Substitutions in a minibinder against a STAS/SEC14 domain-containing protein

The target is a STAS/SEC14 domain-containing protein from the Terrabacteria group, possibly just one domain of it: MIVKSPGGSIFPYHYKGGEIHCLKYGSFHSNSESLFSLMKAEEAFILGQPRRLAIWVDFYETQLTREVMLEFAANLTRLQSHIRKLAIVGNYGNIHRLHRYLRKQDPLFMMPIQYYGDPEEAKTWLVTG

The starting binder has 71 residues: LEKEIKDLKDAIQYYEEIQDDIIDVIDDLRNGLSEDPRKDRKYLRHLFVELPSTYIRIQRSIRIVKRKINQ

Predicted starting complex, target first:
Amino acid sequence: MIVKSPGGSIFPYHYKGGEIHCLKYGSFHSNSESLFSLMKAEEAFILGQPRRLAIWVDFYETQLTREVMLEFAANLTRLQSHIRKLAIVGNYGNIHRLHRYLRKQDPLFMMPIQYYGDPEEAKTWLVTG
Amino acid sequence: LEKEIKDLKDAIQYYEEIQDDIIDVIDDLRNGLSEDPRKDRKYLRHLFVELPSTYIRIQRSIRIVKRKINQ
């Protein structure tokens, strides 16, 4: 059964024989209020799923202030038992800043996290063992 | 006016966060605490490019607030 997530992503998204959930957190620029509302809605959606998900997160064109990174880290902590693999995609500055932030906050999430500039590399990793 | 002042405060806050990141990365590199010094040095170069753009954003926001006050 195919549905749309709160962010408008087709769920499940099929890629090369695997299933991915796509979190569209990109293109918010400095609009953190809208991003936080979407994060809460997607959190509820993910927690309602009966299985652990391979998740792709887009942060292209979204300003990663400390407030945004703090909220995302808290969101991940609540979701981590429902995440099998997490790929974070964005421009170099964003993904490196977030990588440093998450490592300093909690280096031992329950799931592997990888950072990519190229969405195709991220999706390939998510569907491979 | 309230929106324009908030936009200015947000721009200043982000500028300060970039400055703090620069200091943090320099401290990690100097103290041998960097997990990947090559990537941290590349990130530092990125931050030095970003800092002037955040300053320009603040200056634009100041002009907008000044214009609103004079209406």

The target site comprises loop residues Gln63, Leu64 and Thr65 and helical residues Arg66, Tyr92, Gly93, His96, Arg97, His99, Arg100, Arg103 and Lys104. The binder faces it with two helices and their connecting loop. Every structure and binding outcome here comes from computation rather than experiment. Each design makes substitutions in the parent, the best binder so far, which is initially the starting sequence.

Binder Asp40, in helix 2, hydrogen-bonds to target His96 and forms a salt bridge with target Arg100. Does D40S favour or disfavour binding?

Prediction: It strongly disfavours binding. No reliable pose emerges, probably because serine is uncharged and too short to link both partners.

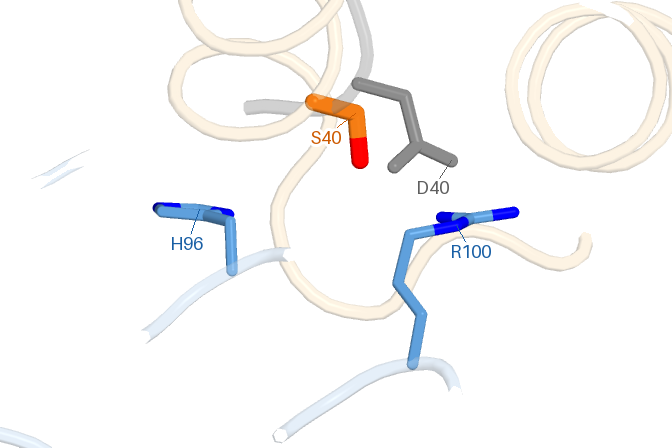
D40S beside target His96 and Arg100, with the old side chain gray, the new one orange and target residues blue. Here and below, any dashes link polar atoms that lie close in one sampled model; the discussion ignores those that don't recur across predictions.

Binder Val25, in helix 1, rests against target Arg100. Is V25D an upgrade or a downgrade?

Prediction: A large downgrade, with no dependable placement of the binder. Although an acid near arginine sounds attractive, it may spoil nonpolar packing and crowd the binder acids already around that arginine.

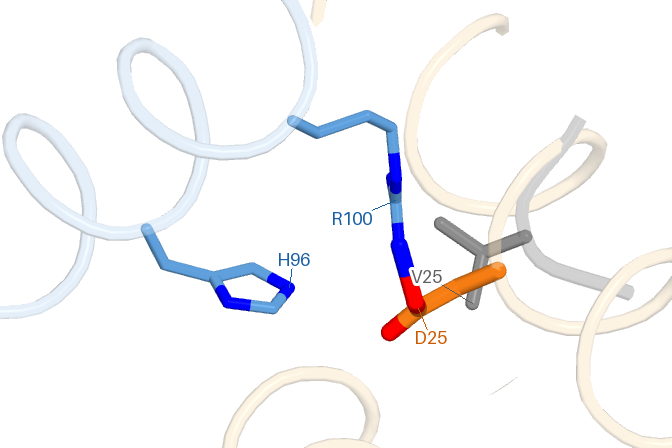
V25D with target His96 and Arg100.

Binder Asp28, in helix 1, forms salt bridges with target Arg100 and Lys104. Could D28M weaken the interaction?

Prediction: Yes, it likely weakens it greatly. The pose becomes uncertain, presumably because neutral methionine cannot pair with either positive charge.

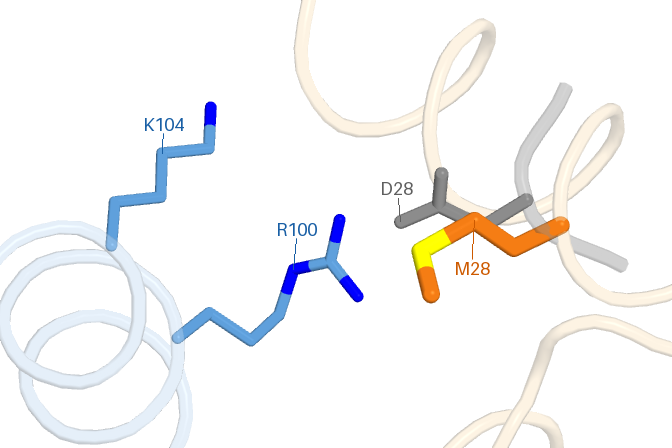
D28M with target Arg100 and Lys104.

Binder Tyr43, in helix 2, lies against target Tyr92, Gly93, His96, Arg97 and Arg100. What's the likely effect of Y43Q?

Prediction: Likely a large loss in binding, with no convincing complex. Glycine's lack of a side chain leaves room on the target helix, which a broad ring probably fills better than polar, flexible glutamine.

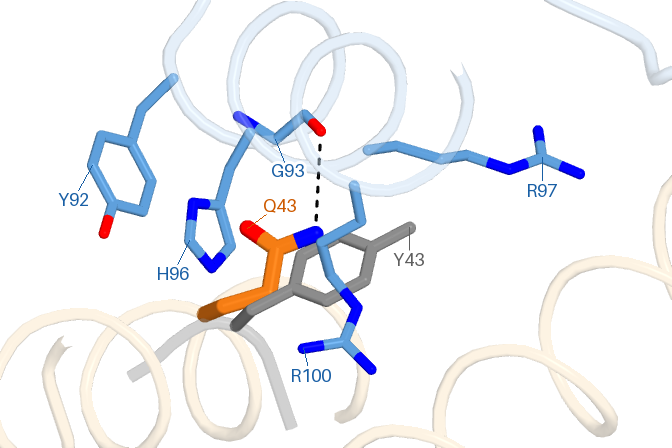
Y43Q with target Tyr92, Gly93, His96, Arg97 and Arg100.

In binder helix 2, Asp40 links target His96 and Arg100, while binder Lys42 leans on target Tyr92. Does D40S+K42V weaken binding?

Prediction: Yes, severely, and the binder cannot be placed reliably. D40S alone does likewise, so valine offers no evident rescue, and its own effect is unknown.

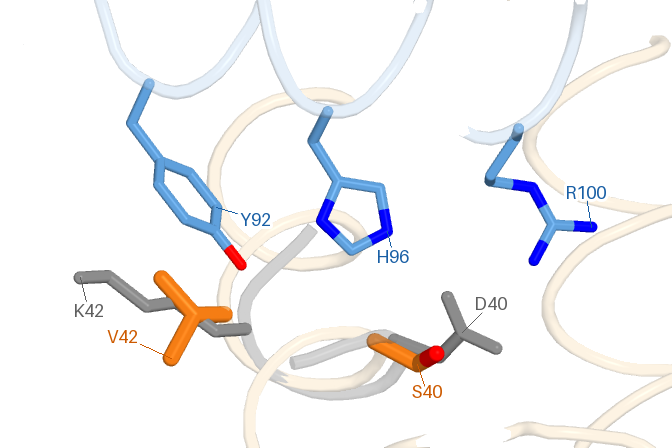
D40S+K42V with target Tyr92, His96 and Arg100.

Binder Lys39, in helix 2, has a backbone hydrogen bond to target Tyr92. Would you expect K39M to destabilise the complex?

Prediction: No, stability likely stays about the same. Met39 trades that bond for packing against target His96, while binder Tyr43 loses touch with target Tyr92 and Gly93. Gains and losses may cancel, and the parent is retained.

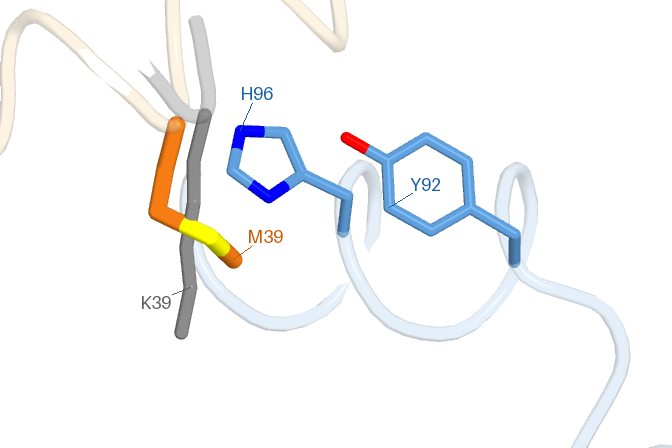
K39M with target Tyr92 and His96.

Binder Asp28 pairs with target Arg100 and Lys104, while binder Arg57, in helix 2, only grazes target Ser30 and Gln63. Does D28P+R57S favour or disfavour binding?

Prediction: It heavily disfavours binding, leaving no trustworthy pose. Proline removes the charge and may distort helix 1, though this design cannot separate the two substitutions.

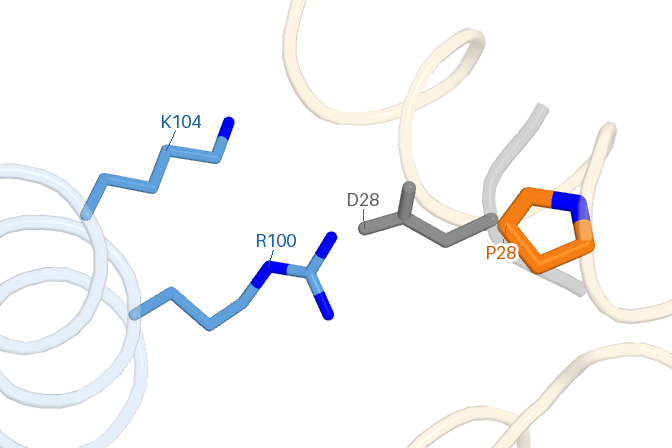
D28P with target Arg100 and Lys104.

Binder Asp21, in helix 1, forms salt bridges with target Arg66 and Arg97, and binder Tyr43 covers the patch around target Gly93. Is D21E+Y43F an upgrade or a downgrade?

Prediction: An upgrade, and this design becomes the parent. Glu21 packs and pairs with target Arg97, giving up Arg66, while Phe43 keeps the ring's contacts except target Tyr92. Target Arg97 also gains a hydrogen bond from binder Tyr14 and a salt bridge with binder Glu50, and loses its bridge with binder Glu17. The longer acid and less polar ring may accommodate this arginine better, but neither can be credited alone.

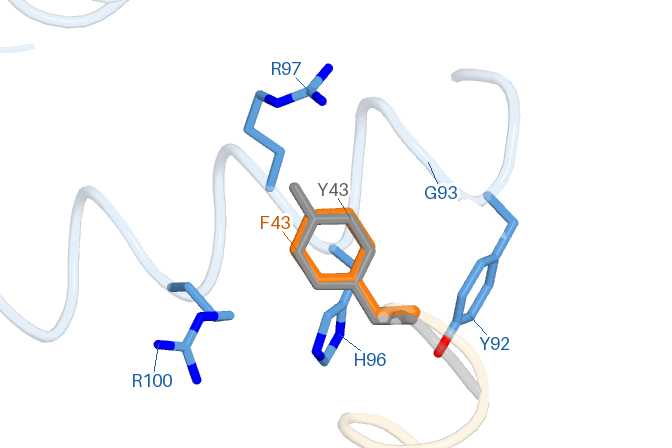
Y43F with target Tyr92, Gly93, His96, Arg97 and Arg100.

Binder Asp20, in helix 1, lies against target Arg66 and forms a salt bridge with it. Could D20I weaken the interaction?

Prediction: Unlikely; it should stay similar. Ile20 only brushes the arginine, suggesting that this bridge adds little overall. The parent keeps Asp20.

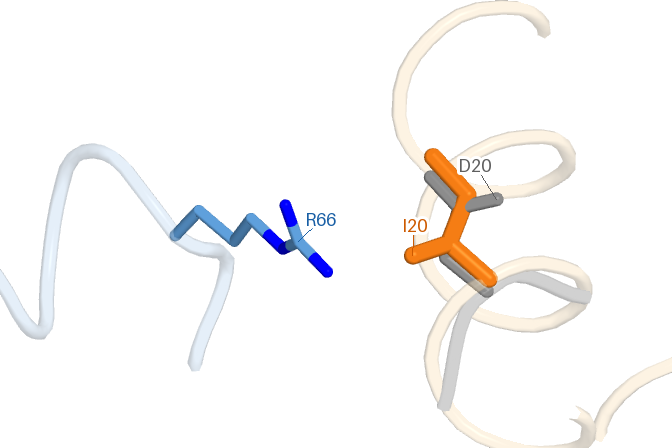
D20I with target Arg66.

Binder Asp24, in helix 1, now scarcely reaches target Arg100, while binder Phe43 sits against target Gly93, His96, Arg97 and Arg100. What's the likely effect of D24Q+F43H?

Prediction: Likely a large loss in binding, with the pose unresolved. The smaller, more polar histidine may cover the patch poorly, and removing an acid near a positive surface could also contribute.

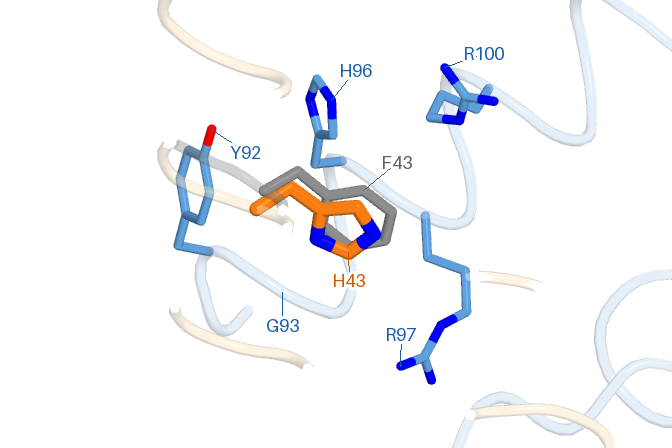
F43H with target Tyr92, Gly93, His96, Arg97 and Arg100.

Binder Glu50, in helix 2, forms a salt bridge with target Arg97. Does E50M weaken binding?

Prediction: Yes, greatly. Met50 finds no lasting target contact, binder Tyr14 loses its hydrogen bond to target Arg97, and binder Asp20 stops packing against target Arg66. New bridges join binder Glu17 to target Arg97 and binder Glu21 to target Arg100, but apparently cannot replace an acid reaching from helix 2.

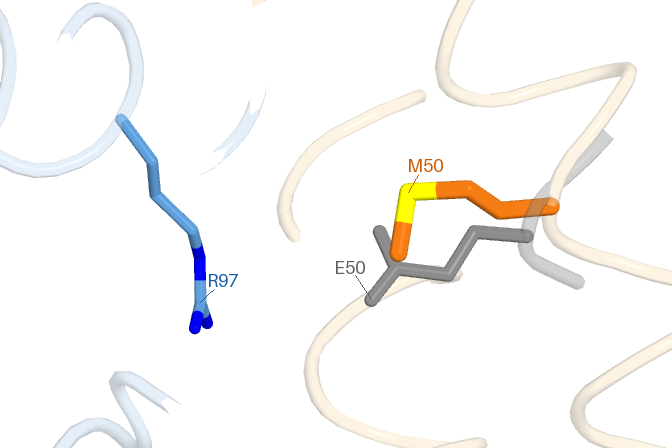
E50M with target Arg97.

Binder Tyr14, in helix 1, rests on target Gln63 and Thr65 and hydrogen-bonds to target Arg97. Would you expect Y14N to destabilise the complex?

Prediction: Yes, the complex is likely much less stable. Asn14 merely skims target Gln63. Binder Asp20 loses its packing and bridge with target Arg66, and binder Lys39 its backbone bond to target Tyr92. Removing the ring from the target loop may loosen the wider interface.

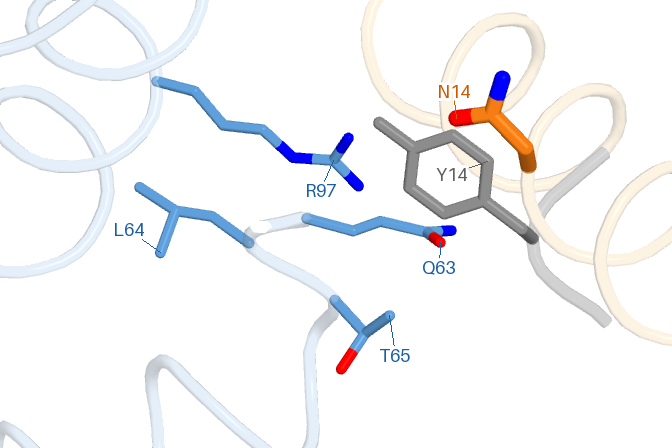
Y14N with target Gln63, Leu64, Thr65 and Arg97.

Binder Leu47, in helix 2, makes only marginal contact with target Arg97. Does L47R favour or disfavour binding?

Prediction: It strongly disfavours binding, and no credible pose remains. A long, positive side chain probably crowds and repels the nearby target arginines.

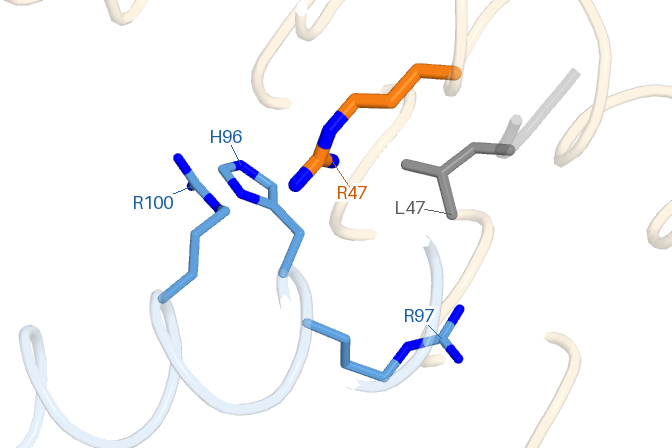
L47R laid onto the parent's pose, with target His96, Arg97 and Arg100.

Binder Tyr14 contacts target Gln63, Thr65 and Arg97, and binder Phe43 covers target Gly93, His96, Arg97 and Arg100. Is Y14K+F43L an upgrade or a downgrade?

Prediction: A steep downgrade, without a dependable model of the complex. Both rings disappear and a positive charge arrives near target Arg97. Either substitution, or both, could be responsible.

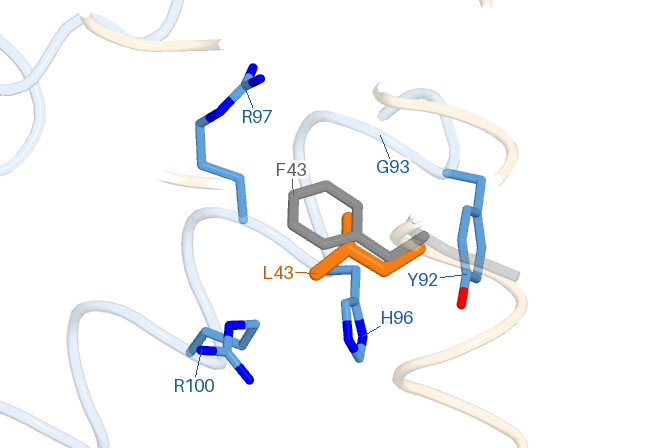
F43L laid onto the parent's pose, with target Tyr92, Gly93, His96, Arg97 and Arg100.

Binder Asp28 still bridges target Arg100 and Lys104 in this parent. Could D28P alone weaken the interaction?

Prediction: Yes, it likely weakens it severely, leaving the binder's position unclear. Since helix-friendly methionine also fares badly here, lost charge is the simplest shared explanation, with backbone strain a possible extra cost.

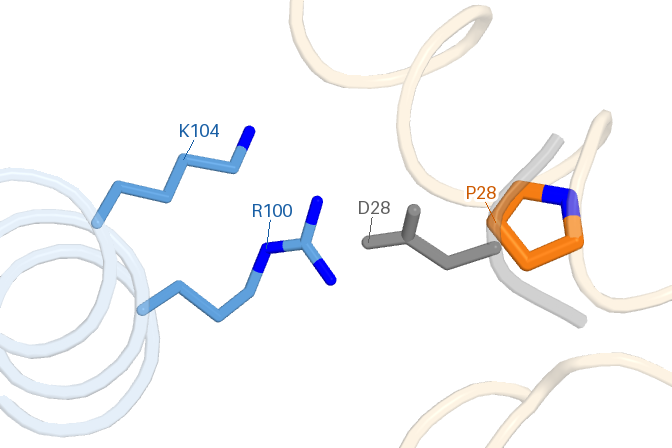
D28P with target Arg100 and Lys104.

Binder Asp20 packs and pairs with target Arg66, and Glu35, in the binder's loop, does the same with target Arg103. What's the likely effect of D20Q+E35D?

Prediction: Likely a loss in binding. Gln20 has no persistent target contact, Asp35 keeps both interactions with target Arg103, and binder Lys39 gains packing against target His96. Given that D20I is tolerated, the contacts do not clearly explain the loss. The shorter loop acid may fit less well, but is not tested alone.

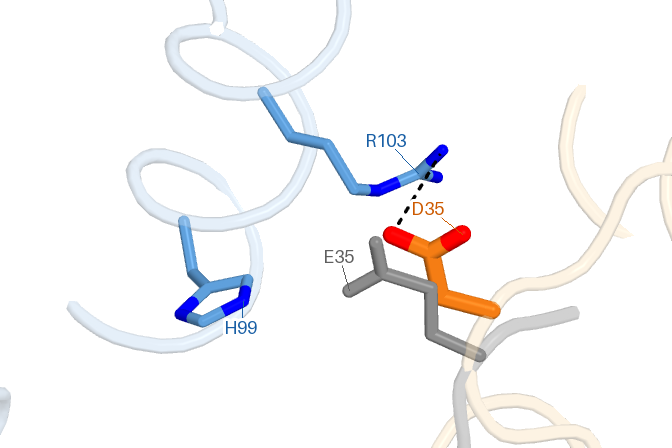
E35D with target His99 and Arg103.

Binder Tyr14 lies on target Gln63 and Thr65 and hydrogen-bonds to target Arg97. Does Y14F weaken binding?

Prediction: No, it should strengthen it, and this design becomes the parent. Phe14 keeps the loop packing without the hydrogen bond. Together with Y14N, this suggests that the ring is what matters, and that the hydroxyl's bond may not repay the cost of shedding water.

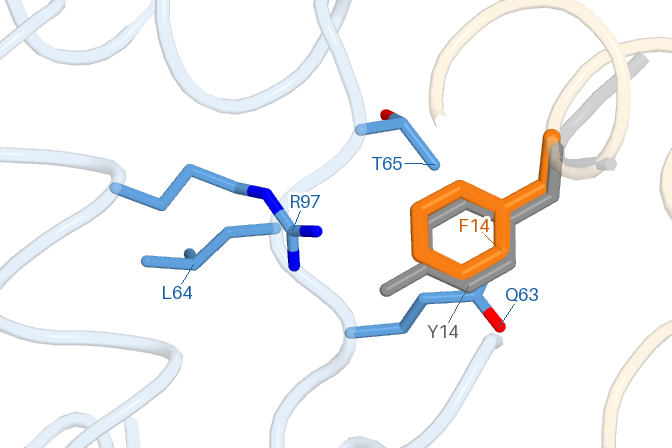
Y14F with target Gln63, Leu64, Thr65 and Arg97.

Binder Glu21 lies along target Arg97 and forms a salt bridge with it. Would you expect E21K to destabilise the complex?

Prediction: Yes, the complex is likely greatly destabilised. No reliable pose is found, plausibly because reversing the charge turns attraction to the arginine into repulsion.

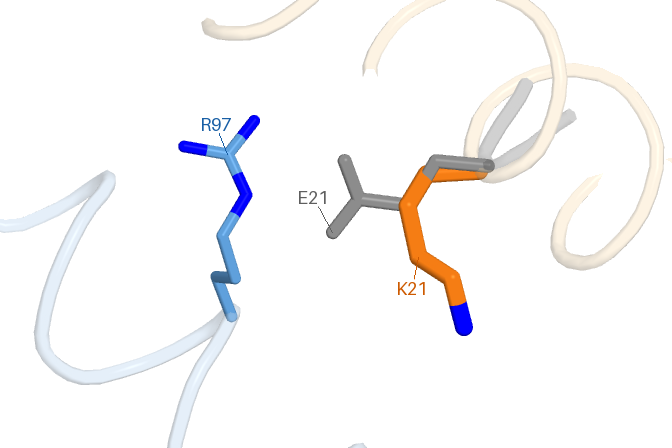
E21K laid onto the parent's pose, with target Arg97.

The best design overall carries Y14F+D21E+Y43F and is predicted to bind far better than the start, with a confidently modelled interface: LEKEIKDLKDAIQFYEEIQDEIIDVIDDLRNGLSEDPRKDRKFLRHLFVELPSTYIRIQRSIRIVKRKINQ

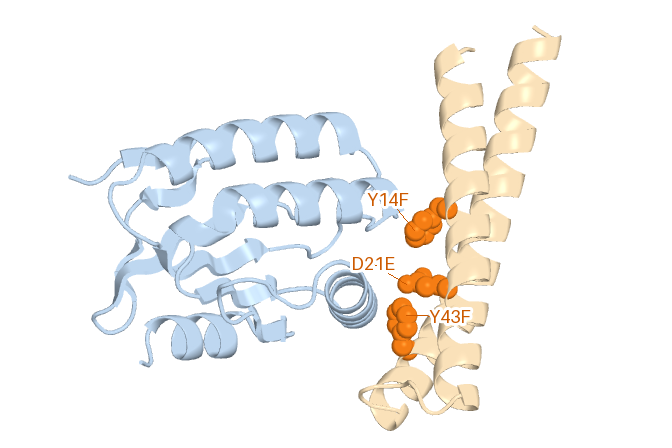
The whole final complex, with the target pale blue, the binder pale orange and the side chains changed by Y14F+D21E+Y43F as orange spheres.

Against this positively charged site, the predictions favour well-placed acids and two aromatic rings. Binder Phe14 covers target Gln63 and Thr65, while binder Phe43 covers target Tyr92, Gly93, His96, Arg97 and Arg100 in the final model. The preference for phenylalanine over tyrosine is isolated at position 14, but seen at 43 only alongside D21E.

The favoured binder acids are Glu21 and Glu50 for target Arg97, Asp28 for target Arg100 and Lys104, and Asp40 for target His96 and Arg100. Nonpolar binder Val25 is preferred to another acid against that last arginine. The case for keeping binder Glu35 opposite target Arg103 is less certain, while binder positions 20 and 39 tolerate isoleucine and methionine respectively. The predictions argue against neutralising the key acids, replacing either ring with a smaller polar side chain, putting proline at binder position 28, or bringing positive charge to binder positions 21 and 47.